The target is the putative CheY-P phosphatase CheC1 from Halobacterium.

Target sequence: MSTMIDIRRLQTVNELAREGASTVAENMSQLTGVETQMQITKINVIDVEDLGAHLGAAKQVGVSVPLKEQPYGSVLVLFDDESARRVAGTMMGGIESEGGGYSDMERSAIREVGNIMTSGFIDGWANVLGRTIDISTPQLIRASGEDIASHCVDPGEHEIAMVFDAELHAPDANVEAKIYSFPDIEAFVSMINSI

Starting minibinder: GEEEMAEGVKLYLHLELGPEGPEASISKMREKAKTDEEAREVLEEFLSYSLDEQARIAYQAFMDYLEENNISFSEKNLENIRKSIEEEVAQ

Folding the sequences together gives this model.
Amino acid sequence: MSTMIDIRRLQTVNELAREGASTVAENMSQLTGVETQMQITKINVIDVEDLGAHLGAAKQVGVSVPLKEQPYGSVLVLFDDESARRVAGTMMGGIESEGGGYSDMERSAIREVGNIMTSGFIDGWANVLGRTIDISTPQLIRASGEDIASHCVDPGEHEIAMVFDAELHAPDANVEAKIYSFPDIEAFVSMINSI
Amino acid sequence: GEEEMAEGVKLYLHLELGPEGPEASISKMREKAKTDEEAREVLEEFLSYSLDEQARIAYQAFMDYLEENNISFSEKNLENIRKSIEEEVAQ
């Protein structure tokens, strides 16, 4: 029907962004014992065809977690290889991996970290909304932003994406991560309008 | 002044994220003015400005909200929004 938003509701959209990122930072600090800081949050309204470029051309290690209910879409956690290996090592009790590919244990650890971060982001949204949002099984993919975007979003359904960007750092552990949430735009608008 | 007018117009702006790209509009202000005295007063004052001033005021109100809420659109989409406002006020 309509994808119309009263402009004043953008304040709530901004609150979702801030609460999501803040909750991830708190949860990761608690889980890992390493201070994790939120550095940047931003909401980017872009063309779906530009999503791959938005994620970046370099190969990255991504964990994609679809949402099971409104607003649907996915949360995507991206690491460069160095950060992914450091995070995996932390989850595995400090076992350091050799270069090259990722072991089954490393891949499982990275999926779990992505799941925890996604749960944190969505818990932040739940605090704003006053209800929970169930999430699906994390999916690991190592690829360019274009290939990752193709995995996460069906470009034929909507021409516009609303992308919640967060950039997080754990400087003492030399770990960086980016979090993107791209809810189904129509379901997201419906959700915002119902509050 | 124009600053106060922009604050009034903010109350009635809406964003449309339809298939032809994002647009912003004050059409709800016109519809609401049919039954709401406050909306009617805002609309009547808004219409007292020139068409160029109307477009500028509405676009500025929209941009203020984006900045206040850390929301970014691409240049292409901002131009689409600006054009949609200009076309609407010219009617």

All structures and binding outcomes here are computed predictions, not measurements.

The first mutant is L11N, in the binder's first helix, where Leu11 only grazes target Arg8. With L11N in place, the binder appears in the model to outbind the starting design. Asn11 rests against Arg8, although binder Leu17 loses a hydrogen bond to target Thr3. A polar amide probably suits this charged neighbour better than leucine does. This mutant becomes the incumbent, the design on which further substitutions are made.

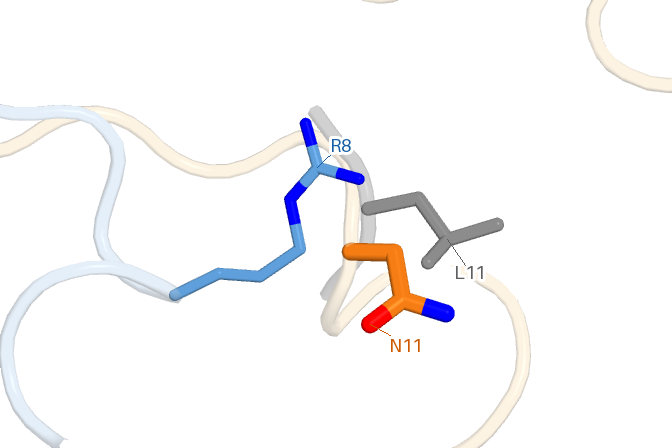
L11N beside target Arg8, with the old side chain in gray, the new one in orange and the target in blue. Each close-up shows one of several predicted models, with close polar atoms joined by dashes; the text counts only contacts that most of the models share.

L15I alters the binder's first strand, where Leu15 pairs backbone to backbone with target Ile5. The L15I variant is predicted to bind worse than the incumbent. Ile15 keeps the pairing and adds side-chain contact with Ile5, so the contacts do not explain the drop. Leu15 stays.

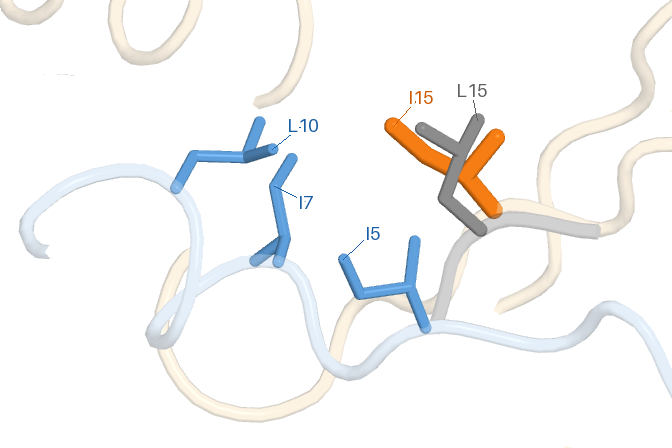
L15I with target Ile5, Ile7 and Leu10.

I71Y replaces a residue in the binder's third strand that lies against target Leu10 and Ile43. Following I71Y, the binder is expected to bind more weakly. Tyr71 keeps both contacts and hydrogen-bonds to the Leu10 backbone, but binder Tyr65, Asn69 and Asn77 lose their respective contacts with target Arg8, Gln11 and Asp47. The large ring may displace its surroundings, and Ile71 is retained.

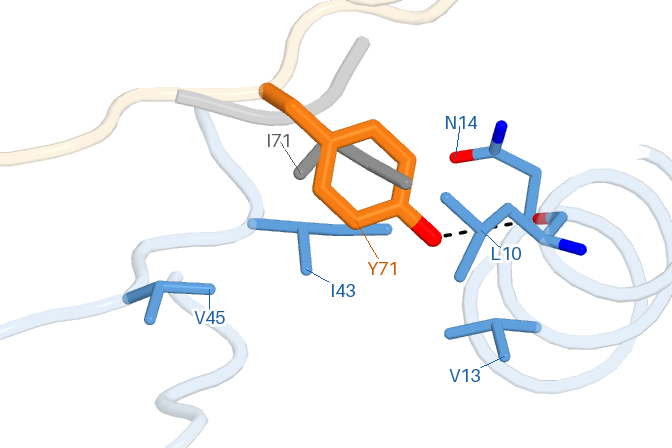
I71Y among target Leu10, Val13, Asn14, Ile43 and Val45.

N11Q lengthens the binder amide that rests on target Arg8. When N11Q is applied, predicted binding should remain about the same. Gln11 only brushes target Asp6 and Arg8, which suggests that polarity matters more here than a close fit. The incumbent keeps Asn11.

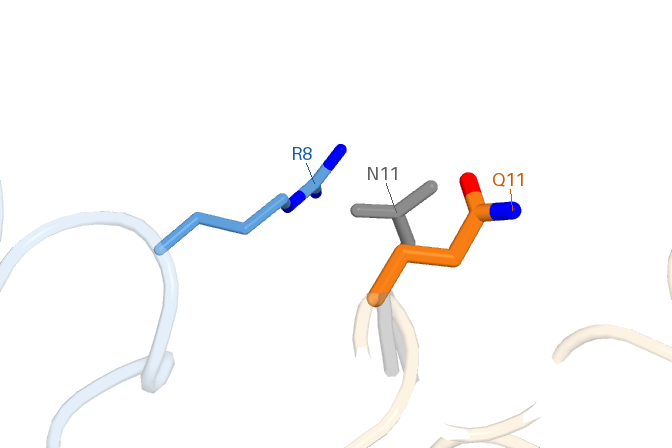
N11Q next to target Arg8.

L17S falls in the loop after the binder's first strand, where Leu17 pairs with the backbone of target Thr3 and touches target Ile185. According to the structural model, L17S greatly decreases binding. Ser17 keeps the pairing and adds a hydrogen bond to Thr3, but the Ile185 contact disappears, as do hydrogen bonds from binder Glu16 and Asn77. A small hydroxyl probably cannot replace leucine's cover of a hydrophobic surface, and the substitution is dropped.

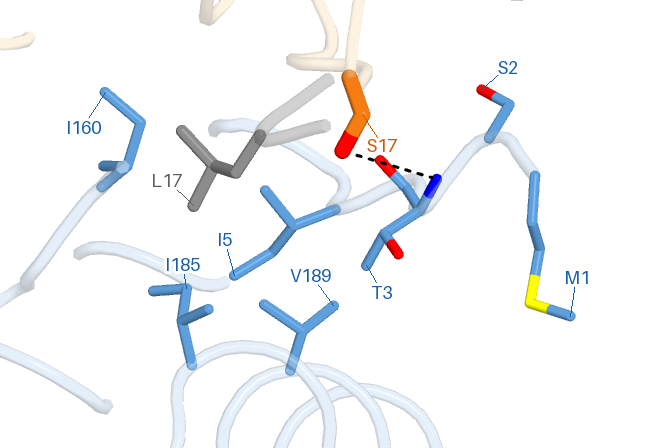
L17S with nearby target residues, including Thr3, Ile5, Ile160, Ile185 and Val189.

L13I changes a binder loop residue that meets target Ile7 through both backbone hydrogen bonding and side-chain contact. As far as predicted binding goes, L13I is roughly neutral. Ile13 preserves both interactions, so the branching of the side chain seems unimportant here. Leu13 remains.

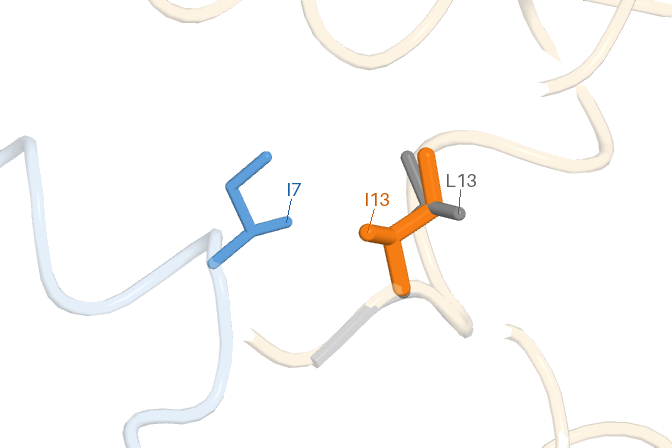
L13I beside target Ile7.

N70D puts a negative charge in a binder loop, where Asn70 leans on target Lys42 and pairs with the backbone of target Ile43. With N70D in place, the modelled binder appears to match the incumbent. Asp70 keeps the pairing and exchanges the Lys42 contact for a salt bridge with target Arg18. The gains may simply offset the loss, and Asn70 is kept.

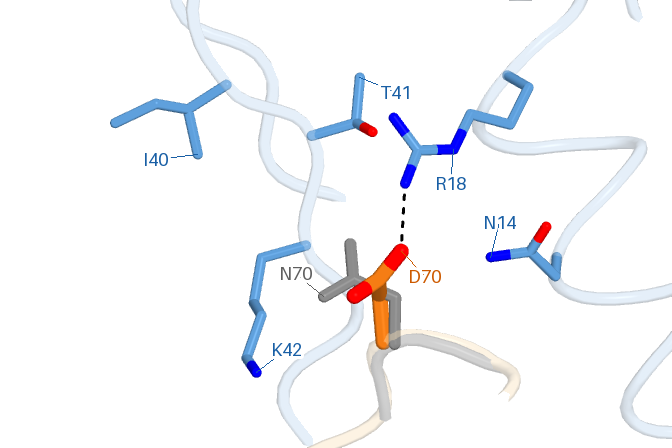
N70D with target Asn14, Arg18, Ile40, Thr41 and Lys42.

I71M places a flexible side chain where binder Ile71 meets target Leu10 and Ile43. The I71M variant is predicted to bind about equally well. Met71 reaches the same residues, presumably adapting to the space more readily than a rigid tyrosine ring. The incumbent is unchanged.

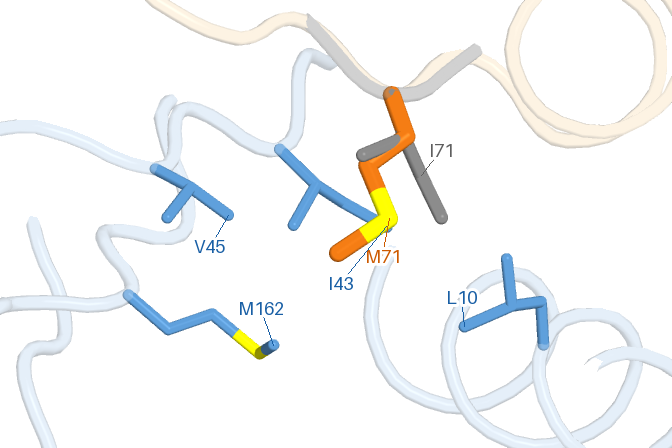
I71M among target Leu10, Ile43, Val45 and Met162.

E16L removes a charge from the binder's first strand, where Glu16 hydrogen-bonds to target Thr3 and lies against both Thr3 and Met4. Following E16L, computed binding is weaker. Leu16 holds only the Met4 contact. Its side chain cannot form hydrogen bonds, so the lost link to Thr3 is a plausible cause. Glu16 stays.

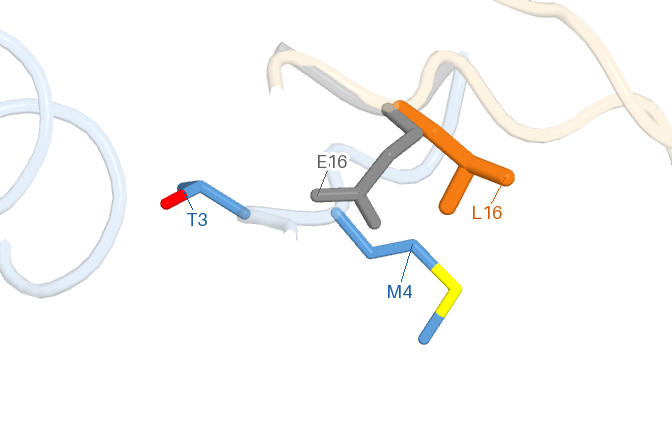
E16L beside target Thr3 and Met4.

N77Y sits in the binder's fifth helix, where Asn77 hydrogen-bonds to target Asp47. When N77Y is applied, binding is expected to strengthen. Tyr77 gives up that bond but spreads across target Val45, Ile46, Asp47 and Ile160. Binder Ser74 also gains backbone pairing with Val45, and binder Lys76 settles against Asp47. The ring probably covers a largely hydrophobic patch that asparagine is too small to fill. N77Y joins L11N in the incumbent.

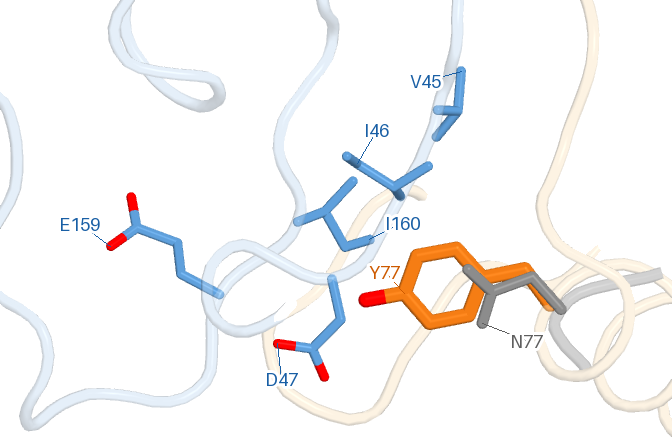
N77Y with target Val45, Ile46, Asp47, Glu159 and Ile160.

E16Y puts an aromatic ring in place of the binder glutamate that bonds to target Thr3 and touches target Met4. According to the structural model, E16Y decreases binding. Like leucine, Tyr16 retains Met4 and loses Thr3, and binder Asn11 also slips off target Arg8. Two different replacements now suggest that glutamate's charge or hydrogen bonding is useful here, and Glu16 is retained.

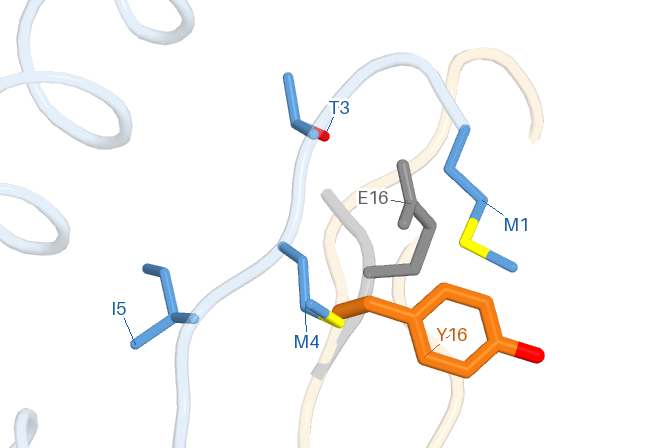
E16Y with target Met1, Thr3, Met4 and Ile5.

L47E is in the binder's third helix, where Leu47 has no consistent contact with the target. In terms of predicted binding, L47E is about neutral. Glu47 makes no lasting contact either, and its distance from the interface likely accounts for the result. It is not carried forward.

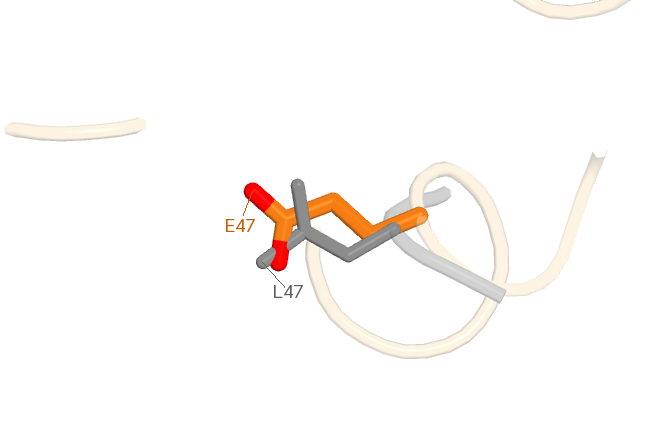
L47E, with no target residue near enough to be drawn.

L13M returns to the binder leucine that pairs with and rests against target Ile7. With L13M in place, the binder appears to equal the incumbent in predicted binding. Met13 maintains both interactions, while contacts elsewhere with target Arg8 and Lys42 fade and one with target Ile5 forms. Position 13 seems to accept several hydrophobic shapes of similar size. Leu13 stays.

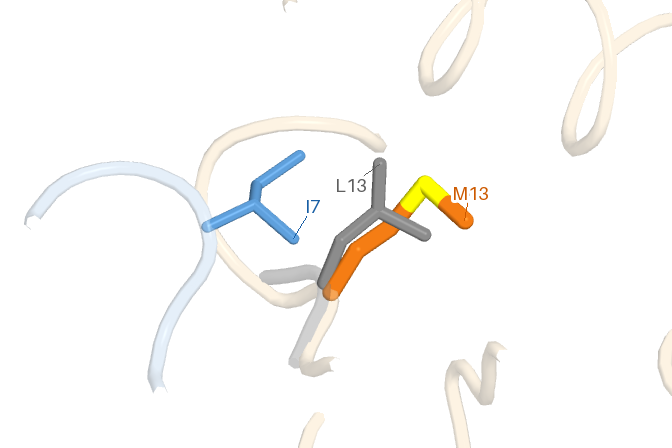
L13M next to target Ile7.

Y65T shrinks a residue in the binder's fourth helix that lies across target Ile7 and Arg8. The Y65T variant is predicted to bind better. Thr65 touches target Ile7 and Leu10. Nearby, binder Lys10 gains contact with Ile7 as binder Phe62 loses it, and binder Asn11 now hydrogen-bonds to Arg8. Removing the ring may let the binder's first helix settle more favorably against the target. Y65T enters the incumbent.

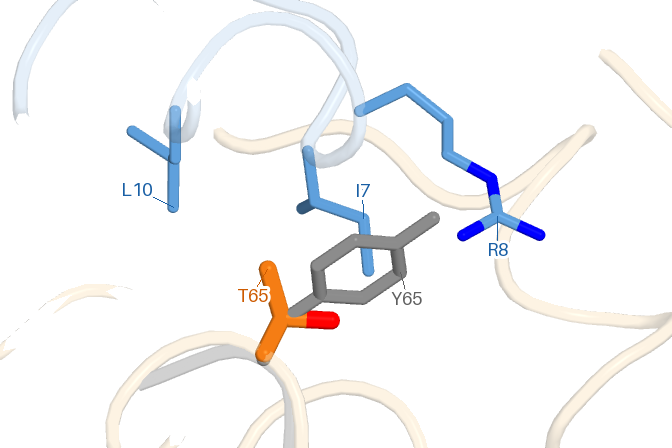
Y65T with target Ile7, Arg8 and Leu10.

I71V trims a carbon from the binder side chain touching target Leu10 and Ile43. Following I71V, the binder is expected to bind about as strongly as before. Val71 keeps Ile43 but no longer reaches Leu10. That contact seems dispensable, perhaps because binder Thr65 now also covers Leu10. Ile71 remains.

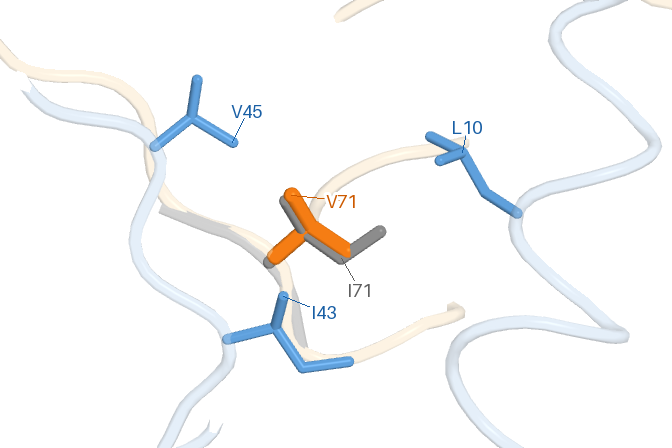
I71V among target Leu10, Ile43 and Val45.

S72P alters the binder's third strand, where Ser72 touches target Lys42 and forms backbone hydrogen bonds with target Ile43 and Val45. When S72P is applied, binding is predicted to weaken sharply. Pro72 merely skims the target strand from Lys42 to Val45, and binder Asn70 and Ser74 lose their backbone pairing too. Proline lacks an amide hydrogen and restricts backbone shape, so it probably unzips the paired strands. Ser72 is kept.

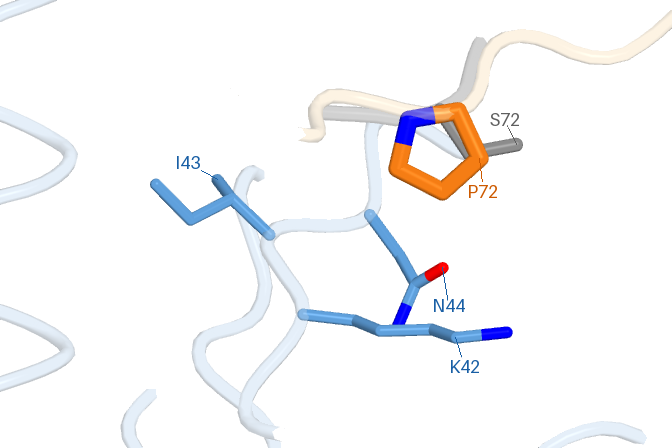
S72P beside target Lys42, Ile43 and Asn44.

The best design of the series is L11N/Y65T/N77Y, which has a confidently modelled interface and is predicted to bind far better than the start.

Its sequence: GEEEMAEGVKNYLHLELGPEGPEASISKMREKAKTDEEAREVLEEFLSYSLDEQARIAYQAFMDTLEENNISFSEKYLENIRKSIEEEVAQ

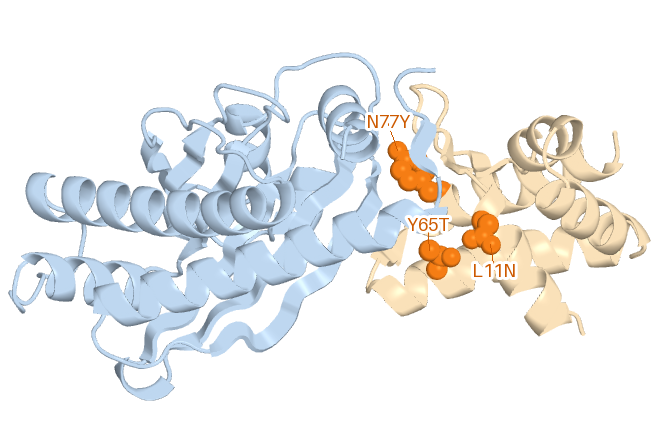
The whole final complex, with the target in pale blue, the binder in pale orange and the side chains that differ from the start as orange spheres.

The predictions favor a binder that pairs its backbone with two stretches of the target. Binder residues 13, 15 and 17 bond to target Ile7, Ile5 and Thr3, while binder residues 70, 72 and 74 run along target Ile43 and Val45. Proline at binder position 72, in the middle of that second stretch, is strongly disfavored.

Around this pairing, the models favor hydrophobic side chains sized to each site. Binder position 17 does far better with leucine, which reaches target Ile185, than with serine, and position 15 prefers leucine to isoleucine. Position 13 accepts leucine, isoleucine or methionine, and position 71 accepts isoleucine, methionine or valine. Tyrosine is favored at binder position 77, over target Val45, Ile46 and Ile160, but is best avoided at 71 and at 65, where the smaller threonine fares better.

Polar side chains are favored at two other binder positions: an amide at 11, near target Arg8, and glutamate at 16, near target Thr3 and Met4. The hydrogen bond from Glu16 to Thr3 is not seen in the final model, so the reason for that preference is uncertain, but both leucine and tyrosine there are predicted to weaken binding.